Engineer: I49 catches my eye first: a greasy isoleucine in a target loop, sitting between two cysteines, C48 and C51. What is this protein, and what would a binder meet around that residue?

Analyst: The target is a bacterial ferredoxin, one of a family of small electron carriers whose cysteines hold iron-sulfur clusters. Near I49 the surface mixes oily side chains (P22, V23, V46) with acidic ones (D19, D24, E47, D50), and its loops leave backbone groups open to hydrogen bonding. Everything we discuss, structures and gains and losses alike, is a computer's estimate; none of it has been measured.

Engineer: Then here are the two chains, numbered from the first residue shown. The binder is a small helical protein of 94 residues, and it is the first template.

Target sequence: MAYVIAEPCIGTKDTACADACPVDCIHPKKGEDGNEEAVQLFIDPVECIDCGACVPVCPVSAIYAADDLPDKWAEFQEKNAAHFGR

Starting binder: MEELRREVRRELRKIRRILGDRRQARLASSRISDLERELMRMESSEERKRAIRRHFRELMRRLSVSERKLRRVRREFGRIILIMMAMVAIKAHQ

Modelled complex:
Amino acid sequence: MAYVIAEPCIGTKDTACADACPVDCIHPKKGEDGNEEAVQLFIDPVECIDCGACVPVCPVSAIYAADDLPDKWAEFQEKNAAHFGR
Amino acid sequence: MEELRREVRRELRKIRRILGDRRQARLASSRISDLERELMRMESSEERKRAIRRHFRELMRRLSVSERKLRRVRREFGRIILIMMAMVAIKAHQ
């Protein structure tokens, strides 16, 4: 089960979560193609190892385990996956 | 570097306490030791990512504990990986 970056990330794009990811599955980071254009950061659900390290470092508390994702943000699970063509 | 190794041991003790079972605790210790050795040896970020995923998934697959305990182990293992990547960064700077 993967983690999902949800609505609170929009407009913030703090990269602390990407820095905390041990498998580098959170994109686009600063300096990567698409960072300036992206409205939020995304977690690749295929590469995510479900460790949860990204959750406590997010300054806007935007990150949830898929099982814990509030219903109002259900669409973000698909949005994260779609970013990586999943 | 020695401080980071102490932190790895501290986090590993937490995993061992969560698991309780001697066999599973030794399995976790062995996997983490193997992963550390591999990460310190590797020169490619992609190799390290693959090794992390392989060791993490193998350990999680072989553990026989409740889902609640498994979530706790995943979190602690993730913390250990981050400490090891800090160790890798220190070595690369030297």

Engineer: Start with helix 4 of the binder. Suppose someone swapped in R71Y/R74E. Would that be an upgrade for binding?

Analyst: No, a predicted downgrade, so the template stays as it is. The model finds no clear binding position for the template or the variant, so no contact can explain the drop. What we can say is that two positive charges are gone and one negative charge has arrived, which may suit an acidic surface poorly.

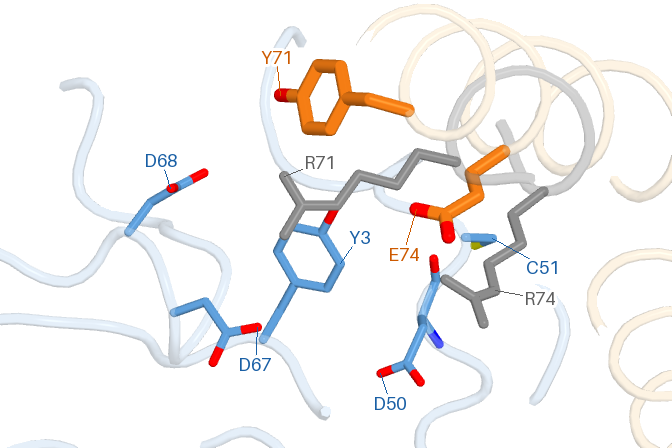
Close-up of R71Y/R74E on the binder, with the old side chains gray, the new ones orange, and target residues including Y3, D50 and D67 blue. In every panel, a dashed line is a polar contact in that particular model; the text counts only contacts that most of the models share.

Engineer: Next, one mutation on helix 3 and one on helix 4. Can you tell me, please, whether binding to the target gets worse or better with the I52V/R75I variant?

Analyst: Most likely neither, by the predictions, and the template is kept. I52V only trims an oily side chain, while R75I gives up a positive charge. With the binder still not placed reliably, the contacts cannot say whether either mutation matters by itself.

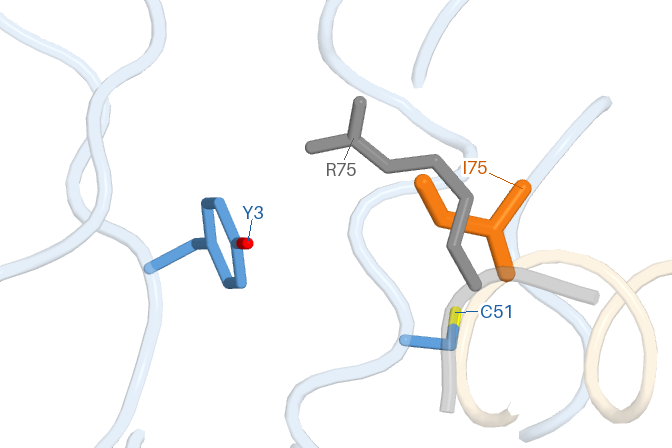
Close-up of R75I on the binder, with target residues Y3 and C51.

Engineer: Would you be so kind as to tell me whether the R57Y variant, changed on helix 3, binds the target more tightly or more loosely than the template does?

Analyst: Neither; it is predicted to bind about as well, and the template does not change. Tyrosine swaps arginine's charge for an aromatic ring. That is a big change in chemistry, but without a settled pose we can't tell what either side chain would meet, so this says little about position 57.

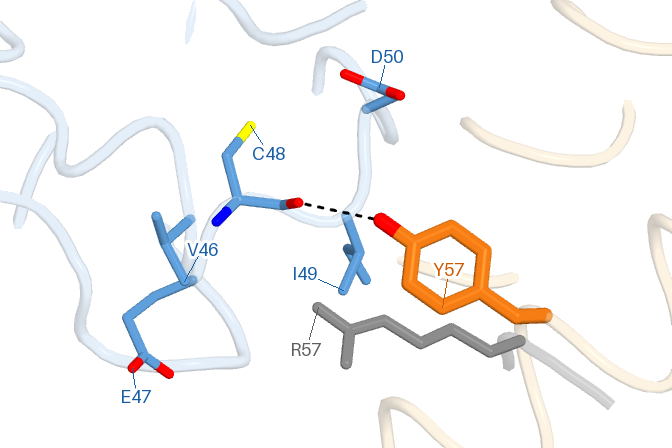
Close-up of R57Y on the binder, with target residues V46, E47, C48, I49 and D50.

Engineer: Could I52T/M84L, on helices 3 and 4, weaken the interaction with the target?

Analyst: Unlikely; it is predicted to stay similar, and the template carries on unchanged. I52T replaces an oily side chain with a smaller, more polar one, and M84L trades one oily side chain for another. Again there is no dependable pose from which to draw a reason.

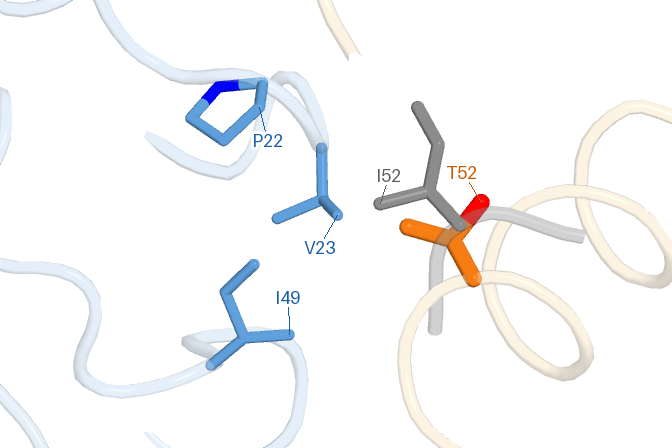
Close-up of I52T on the binder, with target residues P22, V23 and I49.

Engineer: Predict the outcome of I81V/I83L, both on helix 4, on complex formation with the target.

Analyst: Complex formation is predicted to be favoured, and this pair becomes the new template. The model now settles on a binding position. In it, V81 lies against P22 and I49 of the target, while L83 has no lasting contact. A small oily side chain is a natural match for that oily patch, though the two mutations came together and the credit can't be divided.

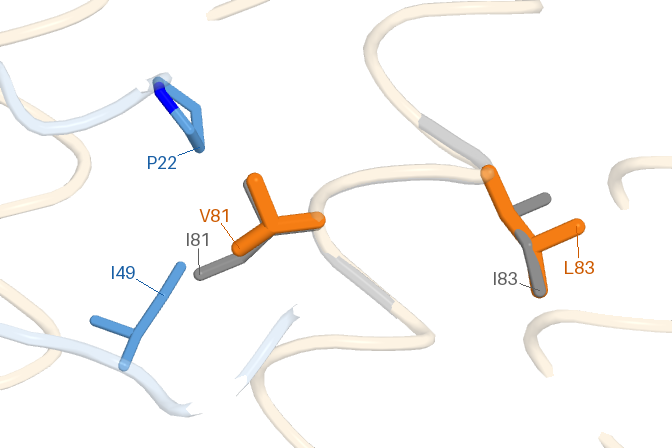
Close-up of I81V/I83L, with the old binder laid onto the new pose, beside target residues P22 and I49.

Engineer: From that template, take E43S in a loop and I52T on helix 3. Suppose someone swapped in E43S/I52T. Would that be an upgrade for binding?

Analyst: Yes, a predicted upgrade, and both mutations are carried forward. Position 43 touches nothing on the target before or after. Position 52 rests on V23 either way, so threonine keeps that contact with a smaller side chain. The visible gains are elsewhere: the binder's K49 now hydrogen-bonds to the backbone of D19 and C21, and F77 packs against I49. How the mutations bring that about, the contacts don't show.

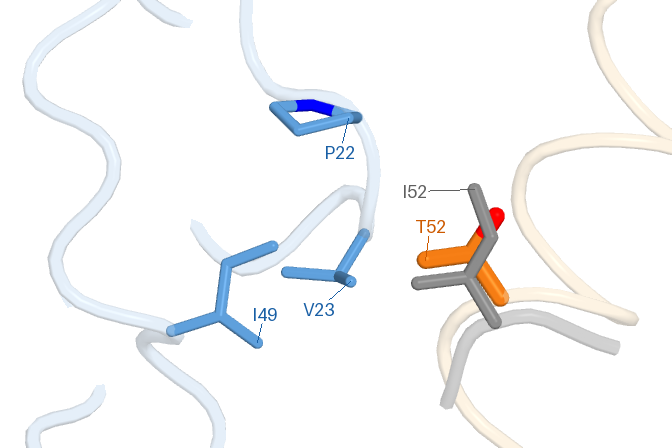
Close-up of I52T on the binder, with target residues P22, V23 and I49.

Engineer: Back to helix 4. Can you tell me, please, whether binding to the target gets worse or better with the R71W/R74M variant?

Analyst: Much worse, most likely, according to the predictions, so the template stands. In the template, R71 leans on M1, while R74 hydrogen-bonds to the backbone of P45 and C48 and lies against I49 and D50. The variant has no reliable pose. Methionine can't replace arginine's hydrogen bonds or its charge near D50, which is a likely part of the loss, but R71W changed at the same time.

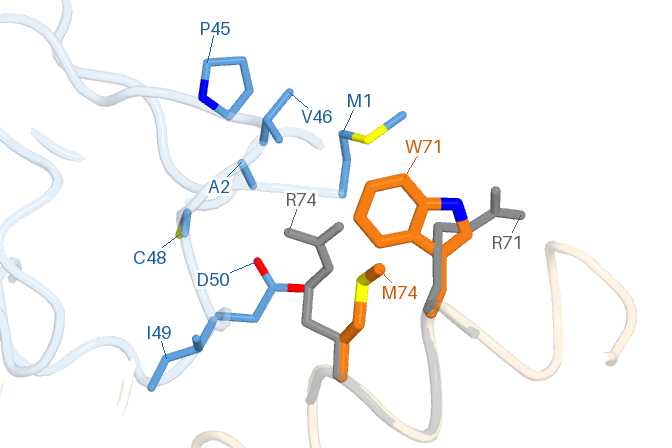
Close-up of R71W/R74M, with the variant laid onto the earlier design's pose, near target residues M1, P45, C48, I49 and D50.

Engineer: Would you be so kind as to tell me whether the F56K/R57E variant, on helix 3, binds the target more tightly or more loosely than the template does?

Analyst: Far more loosely, by prediction, and it is set aside. The template's F56 packs on I49, and R57 forms a salt bridge with E47. The variant would offer a charged lysine to the oily residue and a negative glutamate to the negative one. Both swaps look unfavourable, and the modelled pose is lost, but their shares can't be separated.

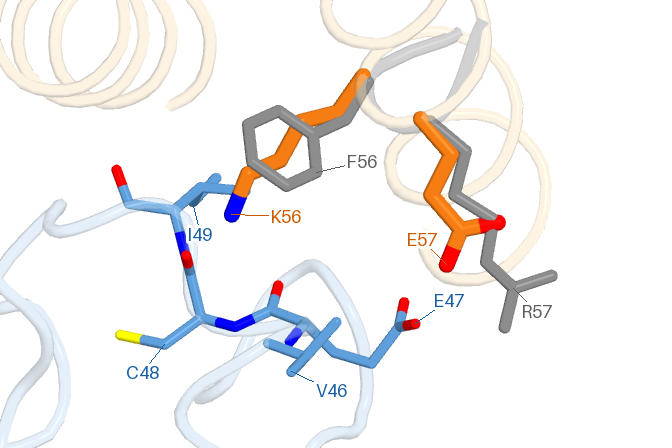
Close-up of F56K/R57E, with the variant laid onto the earlier design's pose, near target residues V46, E47, C48 and I49.

Engineer: Could S45V/A51E, also on helix 3, weaken the interaction with the target?

Analyst: Unlikely; it is predicted to stay similar, and the template is retained. Neither position has a lasting contact with the target, before or after, which probably explains the small effect. K49 does pick up a hydrogen bond to the backbone of A18, but the predicted binding is no better for it.

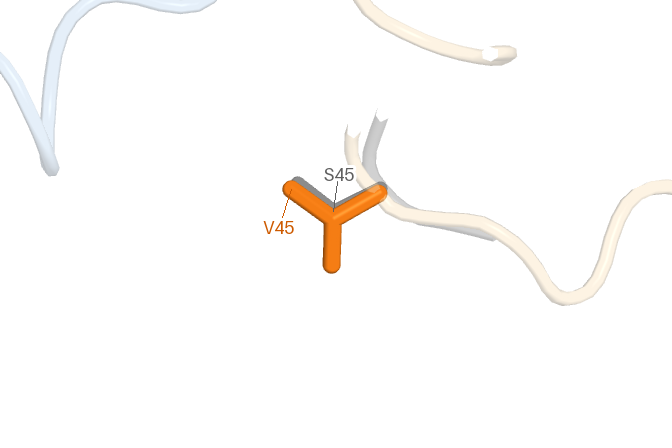
Close-up of S45V on the binder, with no target residue near enough to be drawn.

Engineer: Staying on helix 3, predict the outcome of K49W/R53M on complex formation with the target.

Analyst: Complex formation is predicted to be strongly disfavoured, so the template holds. There, K49 hydrogen-bonds to the backbone of D19 and C21 and rests on P22. R53 hydrogen-bonds to the backbone of V23 and packs on V23 and E47. The variant has no trustworthy pose. Two positive charges have left an acidic neighbourhood, which likely hurts, though we can't say which loss costs more.

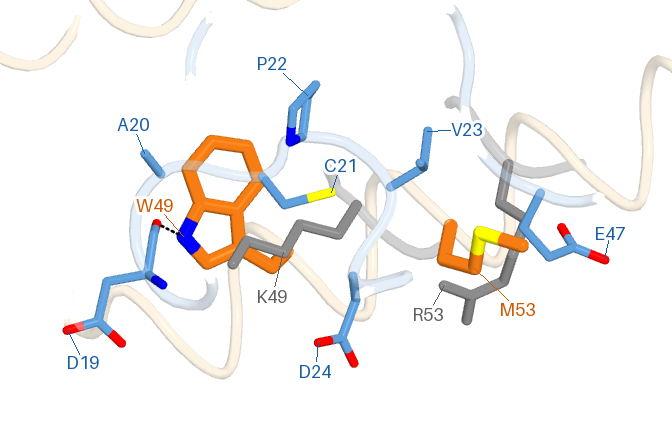
Close-up of K49W/R53M on the binder, with target residues D19, C21, P22, V23, D24 and E47.

Engineer: Suppose someone swapped in T52V/G78V, on helices 3 and 4. Would that be an upgrade for binding?

Analyst: No, a large predicted downgrade, and the template remains. T52 packs on V23, and G78 comes only lightly against I49 and C51. Valine is close to threonine in size, whereas at 78 it adds bulk where glycine has no side chain at all. Crowding at 78 is therefore a reasonable suspect, but the variant's pose is unreliable and the pair was never split.

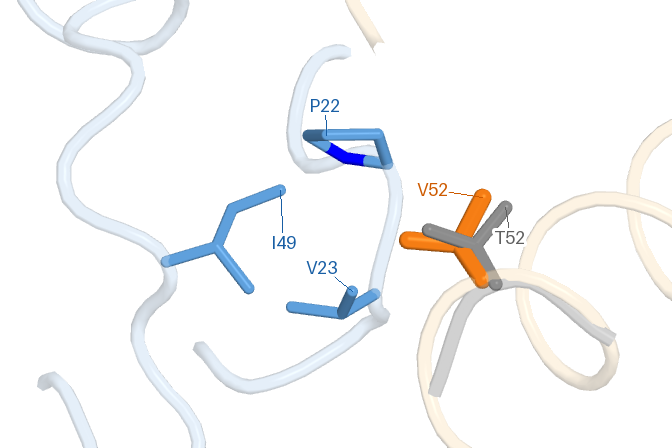
Close-up of T52V, with the variant laid onto the earlier design's pose, near target residues P22, V23 and I49.

Engineer: Can you tell me, please, whether binding to the target gets worse or better with the F56Y/R57Q variant?

Analyst: Much worse, most likely, on the predictions, so nothing is carried over. F56 packs on I49 and R57 pairs with E47 in the template. Tyrosine keeps the ring but adds a polar hydroxyl; glutamine is polar but uncharged, so it can't form the salt bridge. Either change could contribute, and the model no longer places the binder with confidence.

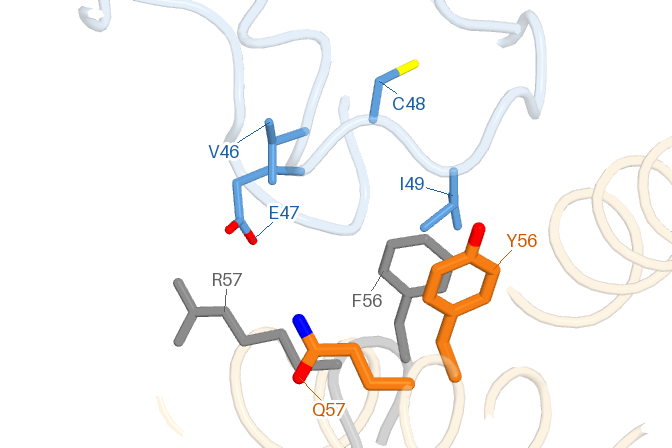
Close-up of F56Y/R57Q on the binder, with target residues V46, E47, C48 and I49.

Engineer: Now a single mutation on helix 4. Would you be so kind as to tell me whether the R71E variant binds the target more tightly or more loosely than the template does?

Analyst: More tightly, by prediction, and R71E joins the template. The contacts alone don't show why: R71 packed on M1, and E71 only grazes it. One possible reason is charge. If M1 really is the start of the target chain, it carries a positive amino group, which would suit glutamate better than arginine.

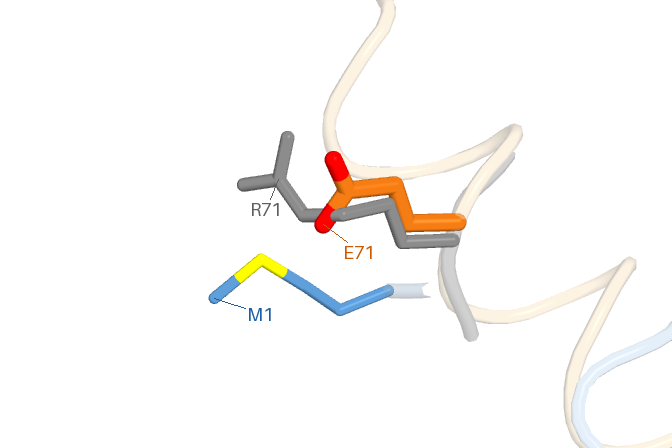
Close-up of R71E on the binder, with target residue M1.

Engineer: Could F77W/V81R, two more helix 4 mutations, weaken the interaction with the target?

Analyst: Yes, it likely weakens it a great deal, as predicted, and the template is unchanged. F77 packs on I49, and V81 on P22 and I49. Tryptophan is still aromatic but larger, while V81R puts a long, charged side chain where a small oily one had sat. Both may disturb the oily patch, and the pose does not survive in the model.

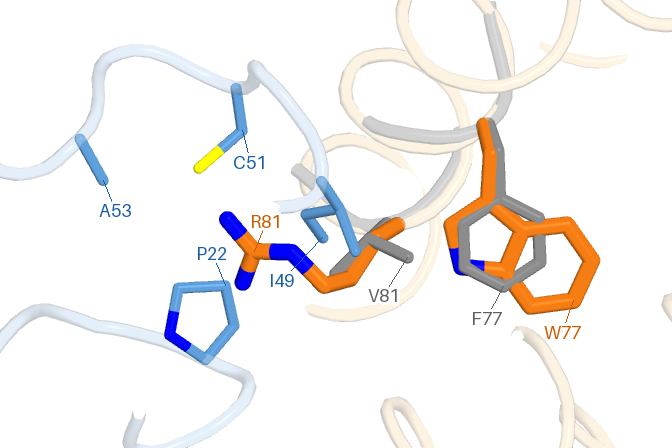
Close-up of F77W/V81R, with the variant laid onto the earlier design's pose, near target residues P22, I49, C51 and A53.

Engineer: Predict the outcome of R48S/R53H, on helix 3, on complex formation with the target.

Analyst: Complex formation is predicted to be strongly disfavoured, and the template stays. R48 has only a faint contact with P22. R53 does more, with its hydrogen bond to the backbone of V23 and its packing on V23 and E47. Histidine is shorter and often uncharged, so it may not replace arginine there. That makes R53H the likelier culprit, not a proven one, as the variant has no clear pose.

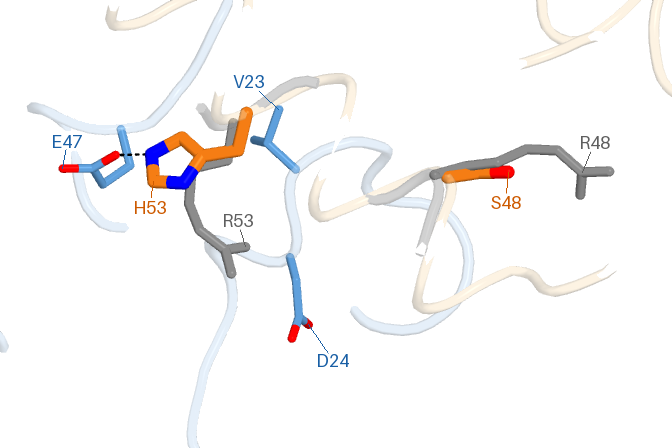
Close-up of R48S/R53H on the binder, with target residues V23, D24 and E47.

Engineer: Suppose someone swapped in R53E/F77H, one mutation on each of helices 3 and 4. Would that be an upgrade for binding?

Analyst: No, a severe predicted downgrade, so the template is kept. R53E sets a negative charge near E47, in place of the arginine that held V23's backbone. F77H puts a more polar ring where phenylalanine packed on I49. Each change runs against its surroundings, but with the modelled pose gone, the damage can't be apportioned.

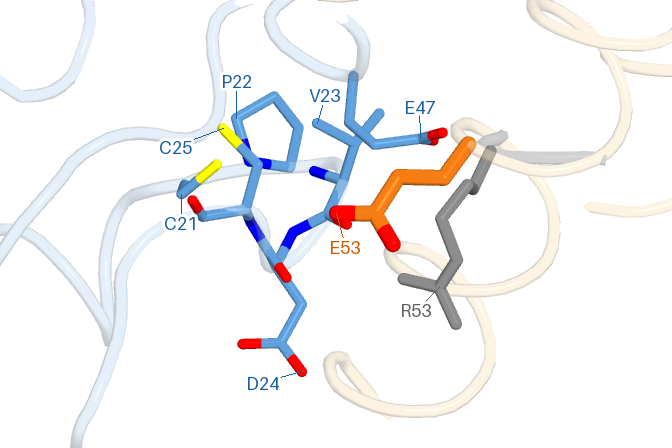
Close-up of R53E, with the variant laid onto the earlier design's pose, near target residues C21, P22, V23, D24 and E47.

Engineer: Move away to helices 1 and 2. Can you tell me, please, whether binding to the target gets worse or better with the E11H/R31I variant?

Analyst: Better, most likely, by the predictions, and both mutations enter the template. Neither position has a lasting contact with the target, old or new, so any benefit must be indirect. The binder's R79 gains a hydrogen bond to the backbone of C51, but nothing in the contacts links that to H11 or I31.

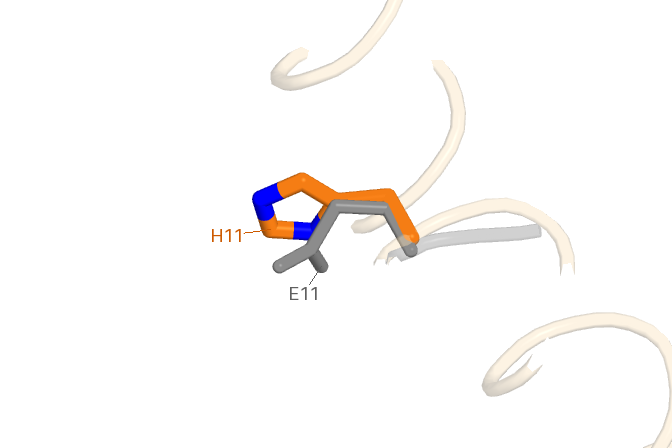
Close-up of E11H on the binder, with no target residue near enough to be drawn.

Engineer: Would you be so kind as to tell me whether the K49E/R53K variant, on helix 3, binds the target more tightly or more loosely than the template does?

Analyst: More loosely, by prediction, and the template stands. K49 hydrogen-bonds to the backbone of A18, D19 and C21 and packs on P22 and D24. E49 keeps only the P22 contact and brings a negative charge close to D24, a likely source of repulsion. K53 still hydrogen-bonds to V23's backbone and packs on V23, but loses E47. The pose survives here, and K49E gives up more contacts, though the two were changed together.

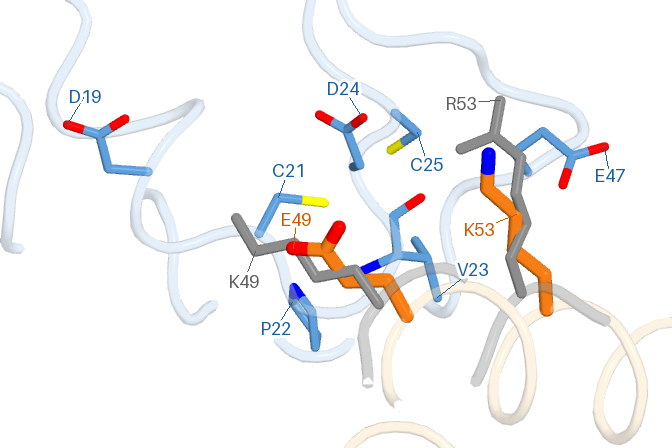
Close-up of K49E/R53K on the binder, with target residues D19, C21, P22, V23, D24 and E47.

Engineer: So which design ends up best?

Analyst: The template that came out of the E11H/R31I step. It carries E11H, R31I, E43S, I52T, R71E, I81V and I83L, and is predicted to bind far better than the starting binder, with a confident modelled pose.

Final binder: MEELRREVRRHLRKIRRILGDRRQARLASSIISDLERELMRMSSSEERKRATRRHFRELMRRLSVSERKLERVRREFGRIVLLMMAMVAIKAHQ

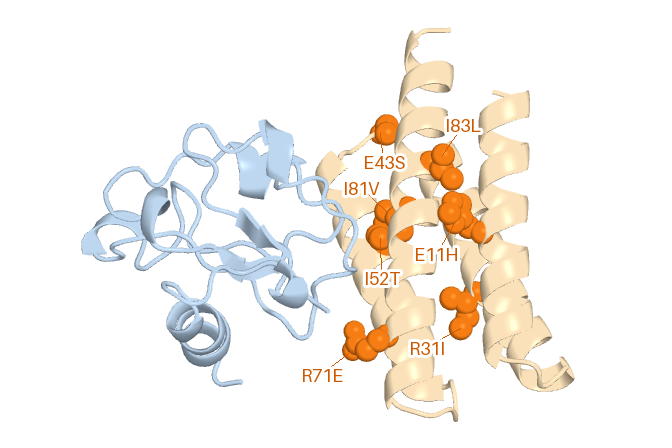
The whole final complex, with the target pale blue, the binder pale orange, and side chains that differ from the start shown as orange spheres.

Engineer: What does this target want from a binder?

Analyst: The predictions favor two neighbouring helices with an oily centre and a positive surround. At the centre, F56, F77 and V81 meet I49, with V81 also touching P22. Phenylalanine is the best choice seen at 56 and 77, and a small oily residue at 81; polar or charged replacements there always came with large predicted losses, though always in pairs.

Around them, positive side chains do the work. K49 and R53 hold backbone groups from A18 to V23, R57 pairs with E47, and R74 holds the backbone of P45 and C48 beside D50. Avoid negative charge at these positions. R71E helped alone, while both pairs that also changed R74 did worse, which hints that R74 matters. In the final model E71 hydrogen-bonds to M1's backbone, so position 71 can be negative. R75 pairs with D50 and R79 holds C51's backbone, but R75 was tested only before there was a clear pose, and R79 not at all.

Threonine serves well at 52 against V23, and glycine at 78 is safest left alone, though that rests on one paired step. Finally, contacts aren't everything: E11H/R31I improved the prediction without touching the target.